# Side-chain substitutions in a minibinder against a DksA C4-type domain protein

## The starting design

The target is a bacterial DksA C4-type domain-containing protein, and the binder has 67 residues.

Target: MDKALEQKLIERWPNWFNTEGDVRDTAMPRGFEHGDGWFDILWRLCVDLEPLVAEFEQAAGCQFEILQVKEKFGELRIHVNHANDAIRERIGVAKEEAYRTCEVCGQPGQRREGGWIKTLCDEHAGAHGEHQGSPEFEQQ

Starting binder: QITLKELTYMYLEFLDNFDDLYLAAIEQINDDDNEEIKKKYKKIYYKMYEEFQKLYQELRKRLKQQQ

A model of the two together, with the target as the first chain:
């Protein structure tokens, strides 16, 4: 994802996206390994997680961390160190939103089958199929 | 002994393969009654995921105590 967008998430929730700690304990130093189109989904997710995580950390005596955020096979994948049912459920809602959202631009989209499965709108699905052996059209 | 980094990366790789298995299982489901079977598989997936998180945390705790 664009570095400026990643930095907004990291600076807002620095204890969850622990990039200042030992990088050997998480995959978050790799960044958010998906397109920019899912930024708003992650932002809303993290806002909604604030009260859930605060309650969970108090009750469990733990520190919540997001270990990895990426795309694979058109799916948003978010792995955390700890969760209760409420946290897992809210993450599940974000994953369902991502299935309907173009990874590139954030417009309505769907999973596109082929050699490389992605979740894309019609415009970006056309670009995705332009070059043989080119599974992804977004710039990194 | 493995390091904390090695444990975490092994766990994330395992979860990635587990997610791949779940997607493959969902894609094999018949169109006619697929929503109830998908719902059942989704419940199984999240239950297993919860148990894997518990195991990872226990292993991480034990490894930290050995430092």
């Amino acid at each position: 994802m664009d570095k400026a967008l990643e930095q907004k998430l990291i600076e807002r929730w620095p204890n969850w996206f622990n990039t200042e700690g030992d990088v050997r304990d998480t995959a978050m130093p790799r960044g958010f390994e998906h397109g920019d189109g899912w930024f708003d989904i992650l932002w809303r997710l993290c806002v909604d997680l604030e009260p859930l995580v605060a309650e969970f950390e108090q009750a469990a005596g733990c520190q919540f961390e997001i270990l990895q955020v990426k795309e694979k096979f058109g799916e948003l994948r978010i792995h955390v160190n700890h969760a209760n049912d409420a946290i897992r459920e809210r993450i599940g809602v974000a994953k369902e939103e991502a299935y309907r959202t173009c990874e590139v631009c954030g417009q309505p989209g769907q999973r596109r089958e082929g050699g490389w499965i992605k979740t894309l709108c019609d415009e970006h699905a056309g670009a995705h199929g332009e070059h043989q052996g080119s599974p992804e059209f977004e710039q990194q | 002994q493995i390091t904390l980094k090695e444990l975490t990366y092994m766990y994330l790789e395992f979860l990635d393969n587990f997610d791949d298995l779940y997607l493959a299982a969902i894609e094999q489901i018949n169109d006619d009654d697929n929503e109830e079977i998908k719902k059942k598989y989704k419940k199984i997936y999240y239950k297993m995921y919860e148990e894997f998180q518990k195991l990872y945390q226990e292993l991480r705790k034990r490894l930290k105590q050995q430092q």

All structures and binding effects described here are predicted by computation, not measured.

Two binder helices form the interface. The first lays L12 and L15 against the target's strands and pairs D16, D19 and D20 with a basic patch formed by target K70, K72 and R77. The second lies along target H79, H82 and R88.

Each round makes substitutions in the template, the best binder so far, and compares the variant with it.

## Round 1: Y9T

Y9 hydrogen-bonds to the backbone of target T26 and packs against A27. Threonine makes little predicted difference, and the template stays. T9 has no steady target contact, which suggests that the tyrosine's contacts contribute little.

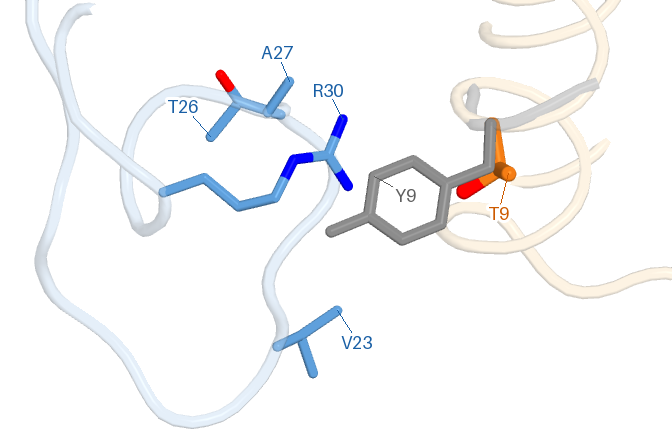
Y9T near target T26, A27 and R30, with the old side chain gray, the new one orange and target residues blue. Only one of the repeated predictions is pictured each time, with dashes for its possible hydrogen bonds; the text goes by what most predictions agree on, which may be fewer bonds.

## Round 2: L4Q + L12V + L15M + D19Y

L4 grazes target D25, L12 rests on L67, Q68 and H79, L15 touches H79, and D19 pairs with R77 near the acidic E75. The set is expected to hurt binding and is dropped.

The pose shifts. Q4 makes no steady contact, V12 loses target H79, M15 only brushes it, and Y19 packs on R77 without a salt bridge. Looser packing around H79 may contribute, but no substitution is isolated.

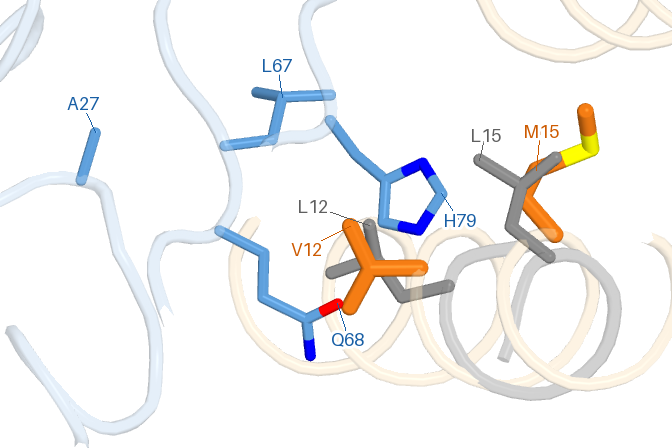
L12V and L15M beside target L67, Q68 and H79.

## Round 3: D16E + Y56N

D16 forms salt bridges with target K70, K72 and R77, while Y56 packs against target L67. The pair badly underperforms in silico and is discarded.

No reliable pose emerges, so there are no new contacts to interpret. The longer acid may fit poorly, or the aromatic cover over L67 may be missed.

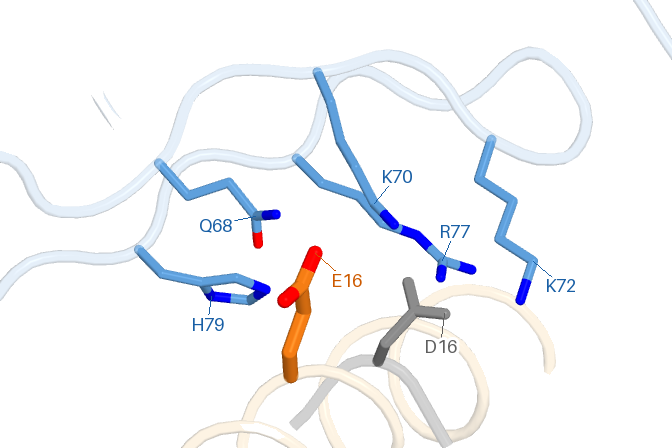
D16E laid onto the template's pose, near target K70, K72 and R77.

## Round 4: Y49L

Y49 packs against target H79 and hydrogen-bonds to it. Leucine comes out ahead in the prediction, and this variant becomes the template.

L49 packs against target R88 instead, and binder R60 gains a salt bridge to target E65. Arginine has a nonpolar stem, and a compact hydrophobic neighbor may suit this space better than a bulky phenol, even at the cost of a hydrogen bond.

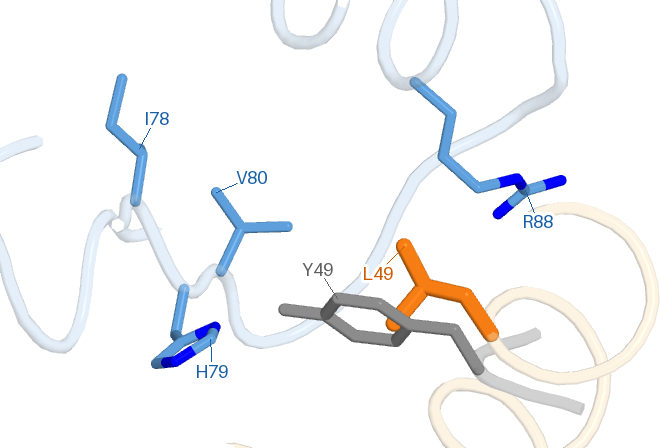
Y49L beside target H79 and R88.

## Round 5: E27Y + Y46V

E27 forms a salt bridge with target R111, and Y46 skims target R88 and G92. The combination is computed to be strongly unfavorable and is set aside.

Y27 scarcely reaches R111, V46 has no steady contact, and binder R60 loses its bridge to target D25. Either the lost charge pairing or the smaller side chain at 46 could be responsible.

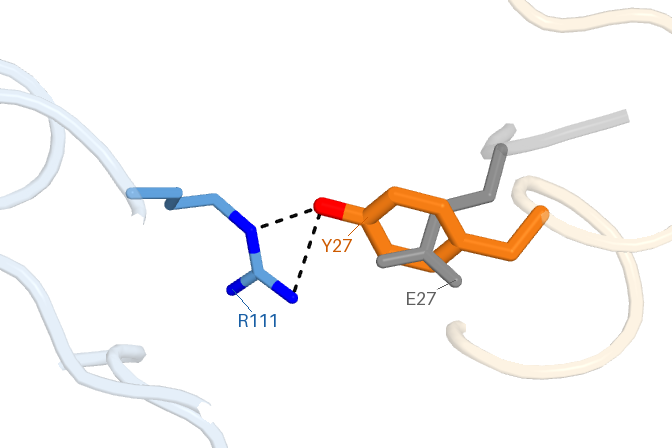
E27Y beside target R111.

## Round 6: L4K + L23W + E50K + R60V

L4 grazes target D25, L23 packs on F73, E50 pairs with R88 near the acidic D85, and R60 bridges to D25 and E65. The prediction is essentially level, so the template stands.

K4 packs on target D25, and W23 reaches I117 as well as F73. K50 pairs with D85 but brings a like charge near R88, while V60 loses contact. Gains and losses may cancel.

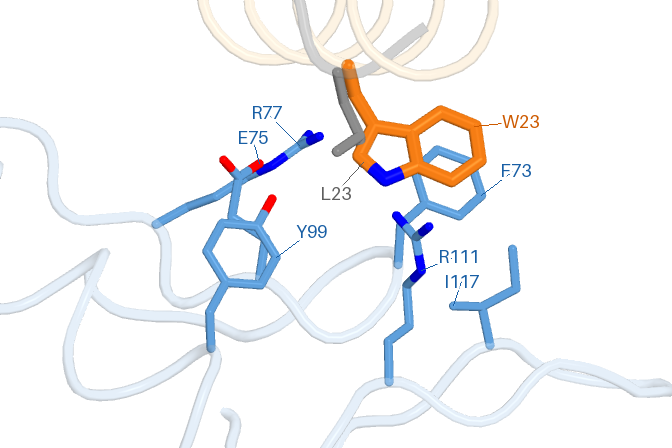
L23W near target F73 and I117.

## Round 7: T8L + L23D

T8 packs against target D25 and hydrogen-bonds to its backbone, while L23 rests on target F73. The variant falls far behind in the prediction and is rejected.

It yields no trustworthy pose. Leucine lacks threonine's hydroxyl, and aspartate would put a charge against an aromatic ring, so either substitution is a plausible cause.

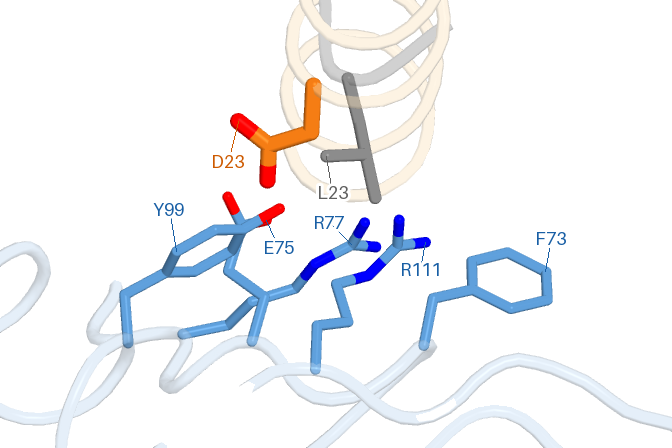
L23D laid onto the template's pose, near target F73 and E75.

## Round 8: L15M + D19M + Y46E + R60F

L15 packs on target H79, D19 lies against R77 near E75, Y46 brushes R88 and G92, and R60 pairs with D25 and E65. This set underperforms in silico, leaving the template unchanged.

M19 packs on target R77 and H79, but M15 barely meets H79, E46 has no steady partner, and F60 only grazes V23. Binder L49 also leaves target R88. These scattered losses probably outweigh the new packing.

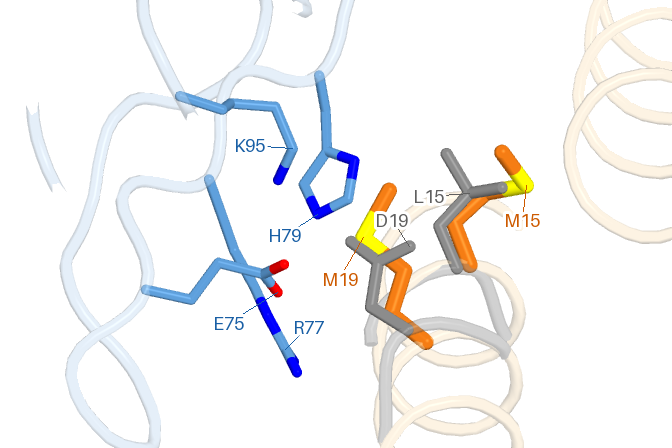
D19M and L15M near target E75, R77 and H79.

## Round 9: Y9F + L15F + L23I + E50Q

Y9 contacts target T26, A27 and R30, L15 touches H79, L23 touches F73, and E50 pairs with R88. Together the substitutions are expected to hurt binding severely, and none is kept.

The complex cannot be modelled with confidence, so contacts offer no explanation. Fairly conservative substitutions can still be costly in combination.

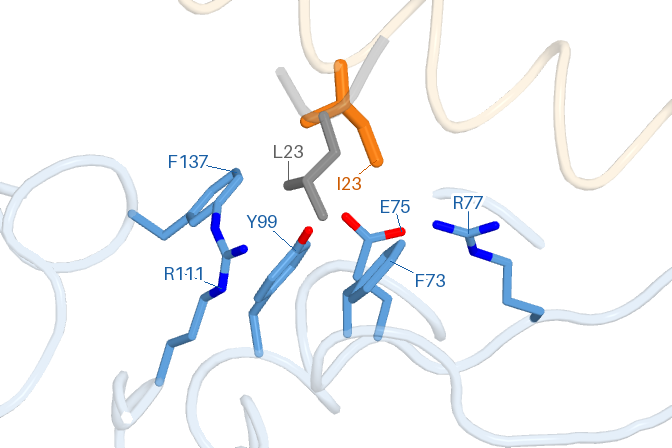
L23I near target F73, E75 and Y99.

## Round 10: L23M + E50S

L23 packs on target F73, while E50 bridges to target R88 but sits close to D85. The pair is computed to be favorable and enters the template.

M23 keeps F73 and also reaches target E75. S50 hydrogen-bonds to R88, against which binder Y46 now packs. Methionine's flexible reach may help, as may removing an acid near D85, but their shares cannot be separated.

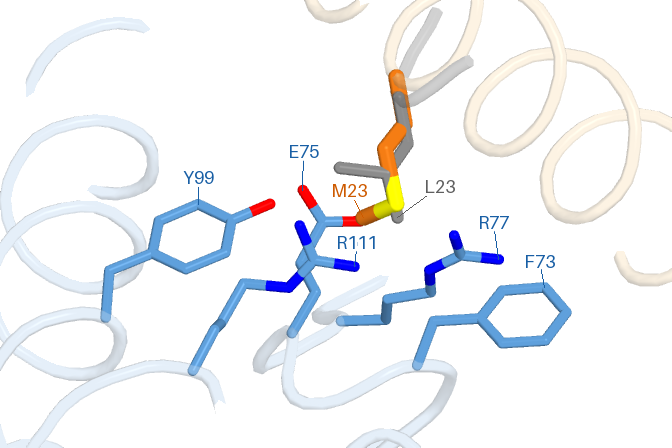
L23M beside target F73 and E75.

## Round 11: L21I + Q57L

L21 has no steady target contact. Q57 packs on target N81 and H82 and hydrogen-bonds to the N81 backbone. The variant comes out behind in the prediction and is not adopted.

L57 keeps the packing without the hydrogen bond, and I21 remains off the interface. The cost could lie in that bond or in isoleucine's fit within the binder helix.

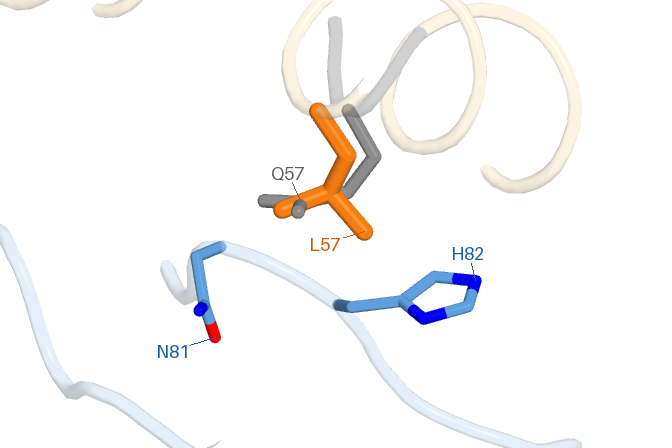
Q57L beside target N81 and H82.

## Round 12: Y9D

Y9 now packs against target A27 and R30. Aspartate is computed to be roughly neutral, and the template keeps its tyrosine. Like threonine, D9 makes no steady contact, reinforcing the inference that this position contributes little.

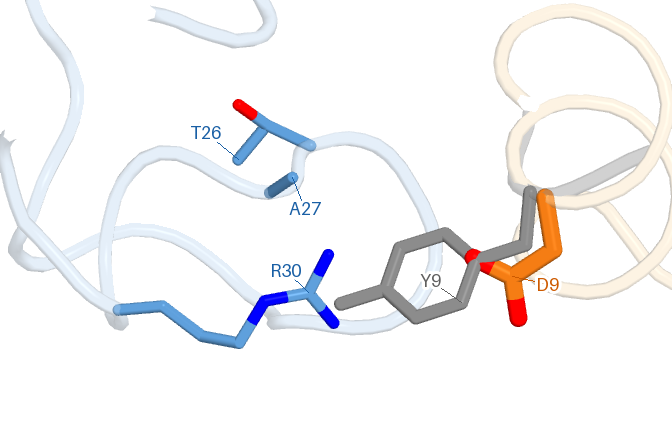
Y9D near target T26, A27 and R30.

## Round 13: F18L + Y46F + Q57L + R60K

F18 makes no steady target contact, Y46 packs on target R88, Q57 contacts N81 and H82, and R60 pairs with D25. The variant outperforms the template in silico and replaces it.

F46 spreads across target D85, R88 and E89, L57 packs on H82, K60 keeps the D25 bridge, and L18 stays off the interface. Binder D19 and K42 gain bridges to target K95 and E89 respectively, and M23 reaches target Y99, although S50 loses its hydrogen bond.

Broader packing may explain the gain, but credit belongs to the set. Q57L appeared in an unfavorable pair earlier, so its own effect remains unclear.

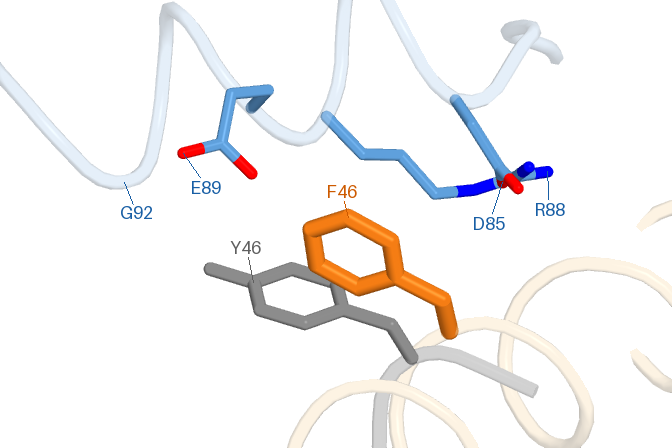
Y46F beside target D85, R88 and E89.

## Round 14: L49Y

L49 packs against target R88. Restoring tyrosine is expected to hurt, so leucine stays.

Y49 regains its hydrogen bond to target H79 but gives up R88, and binder M23 loses target Y99. Leucine is now preferred in two backgrounds, suggesting that its fit is worth more than the hydrogen bond.

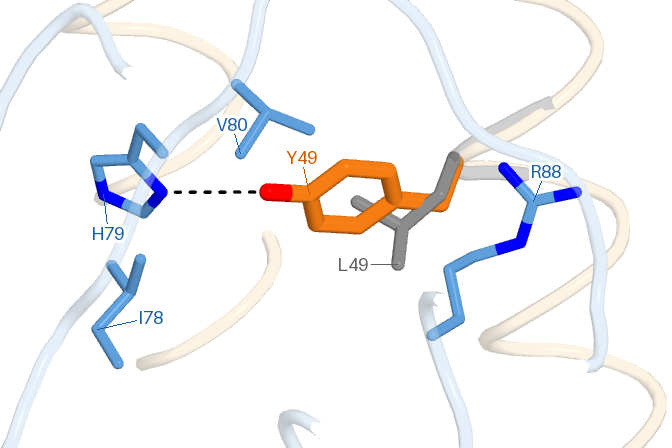
L49Y beside target H79 and R88.

## Round 15: Q53E

Q53 packs on target H82 and hydrogen-bonds to R88. Glutamate leaves the prediction about where it was and is not carried forward.

E53 keeps H82, forms a salt bridge with R88 and hydrogen-bonds to the target's A83 backbone. The cost of stripping water from a charged group may offset these gains.

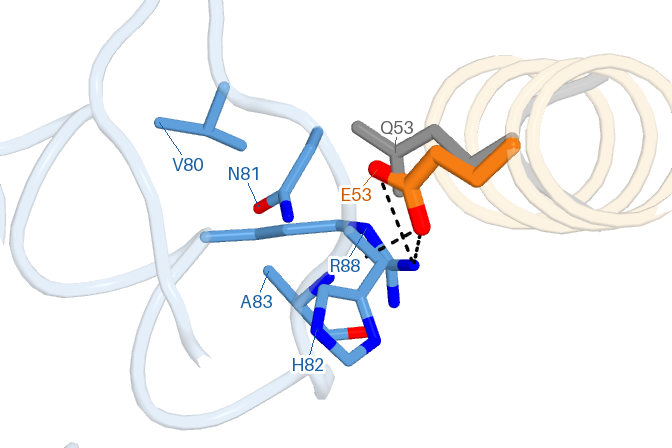
Q53E near target H82, A83 and R88.

## Round 16: D16E + E27K

D16 bridges to target K70 and R77 and hydrogen-bonds to R77 and H79, while E27 pairs with target R111. The pair is computed to be unfavorable and is dropped.

E16 bridges to K70, K72 and R77 but loses the hydrogen bonds. K27 finds target E113 yet places a positive charge near R111. Both changes could cost binding in the model, and neither is tested alone.

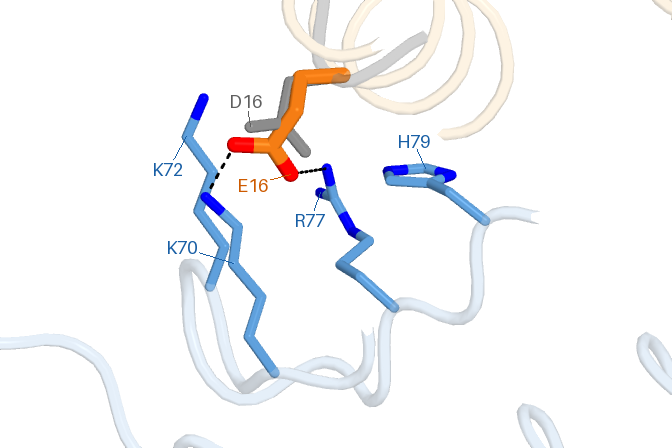
D16E among target K70, K72, R77 and H79.

## The final design

The best design comes from round 13 and carries F18L + L23M + Y46F + Y49L + E50S + Q57L + R60K. It far outperforms the start in silico, with a confidently predicted interface.

Final binder: QITLKELTYMYLEFLDNLDDLYMAAIEQINDDDNEEIKKKYKKIYFKMLSEFQKLYLELKKRLKQQQ

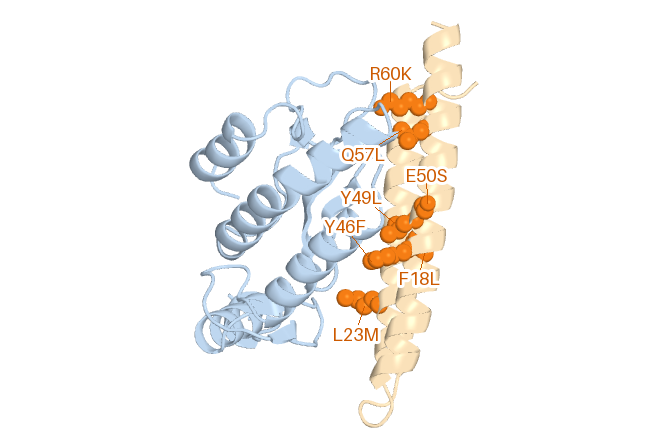
The final complex, with the target pale blue, the binder pale orange and side chains that differ from the start as orange spheres.

## What this target wants

On the binder's first helix, the predictions favor acids facing basic target residues: D16 and D20 at the K70, K72 and R77 patch, D19 by K95, and E27 by R111. Hydrophobic side chains complete this face, with L12 and L15 against target H79 and M23 against F73 and Y99.

On the second helix, they favor nonpolar packing around target R88, from L49 and, less certainly, F46. Binder Y56 covers target L67, L57 rests on H82, and K60 supplies a positive charge for D25. Position 9 tolerates small polar residues, and position 53 accepts glutamine or glutamate.

The clearest substitution to avoid is tyrosine at 49. The predictions also disfavor variants that lengthen D16, replace L15 or E27, put aspartate at 23, or put valine or glutamate at 46, although these changes appear only in combinations.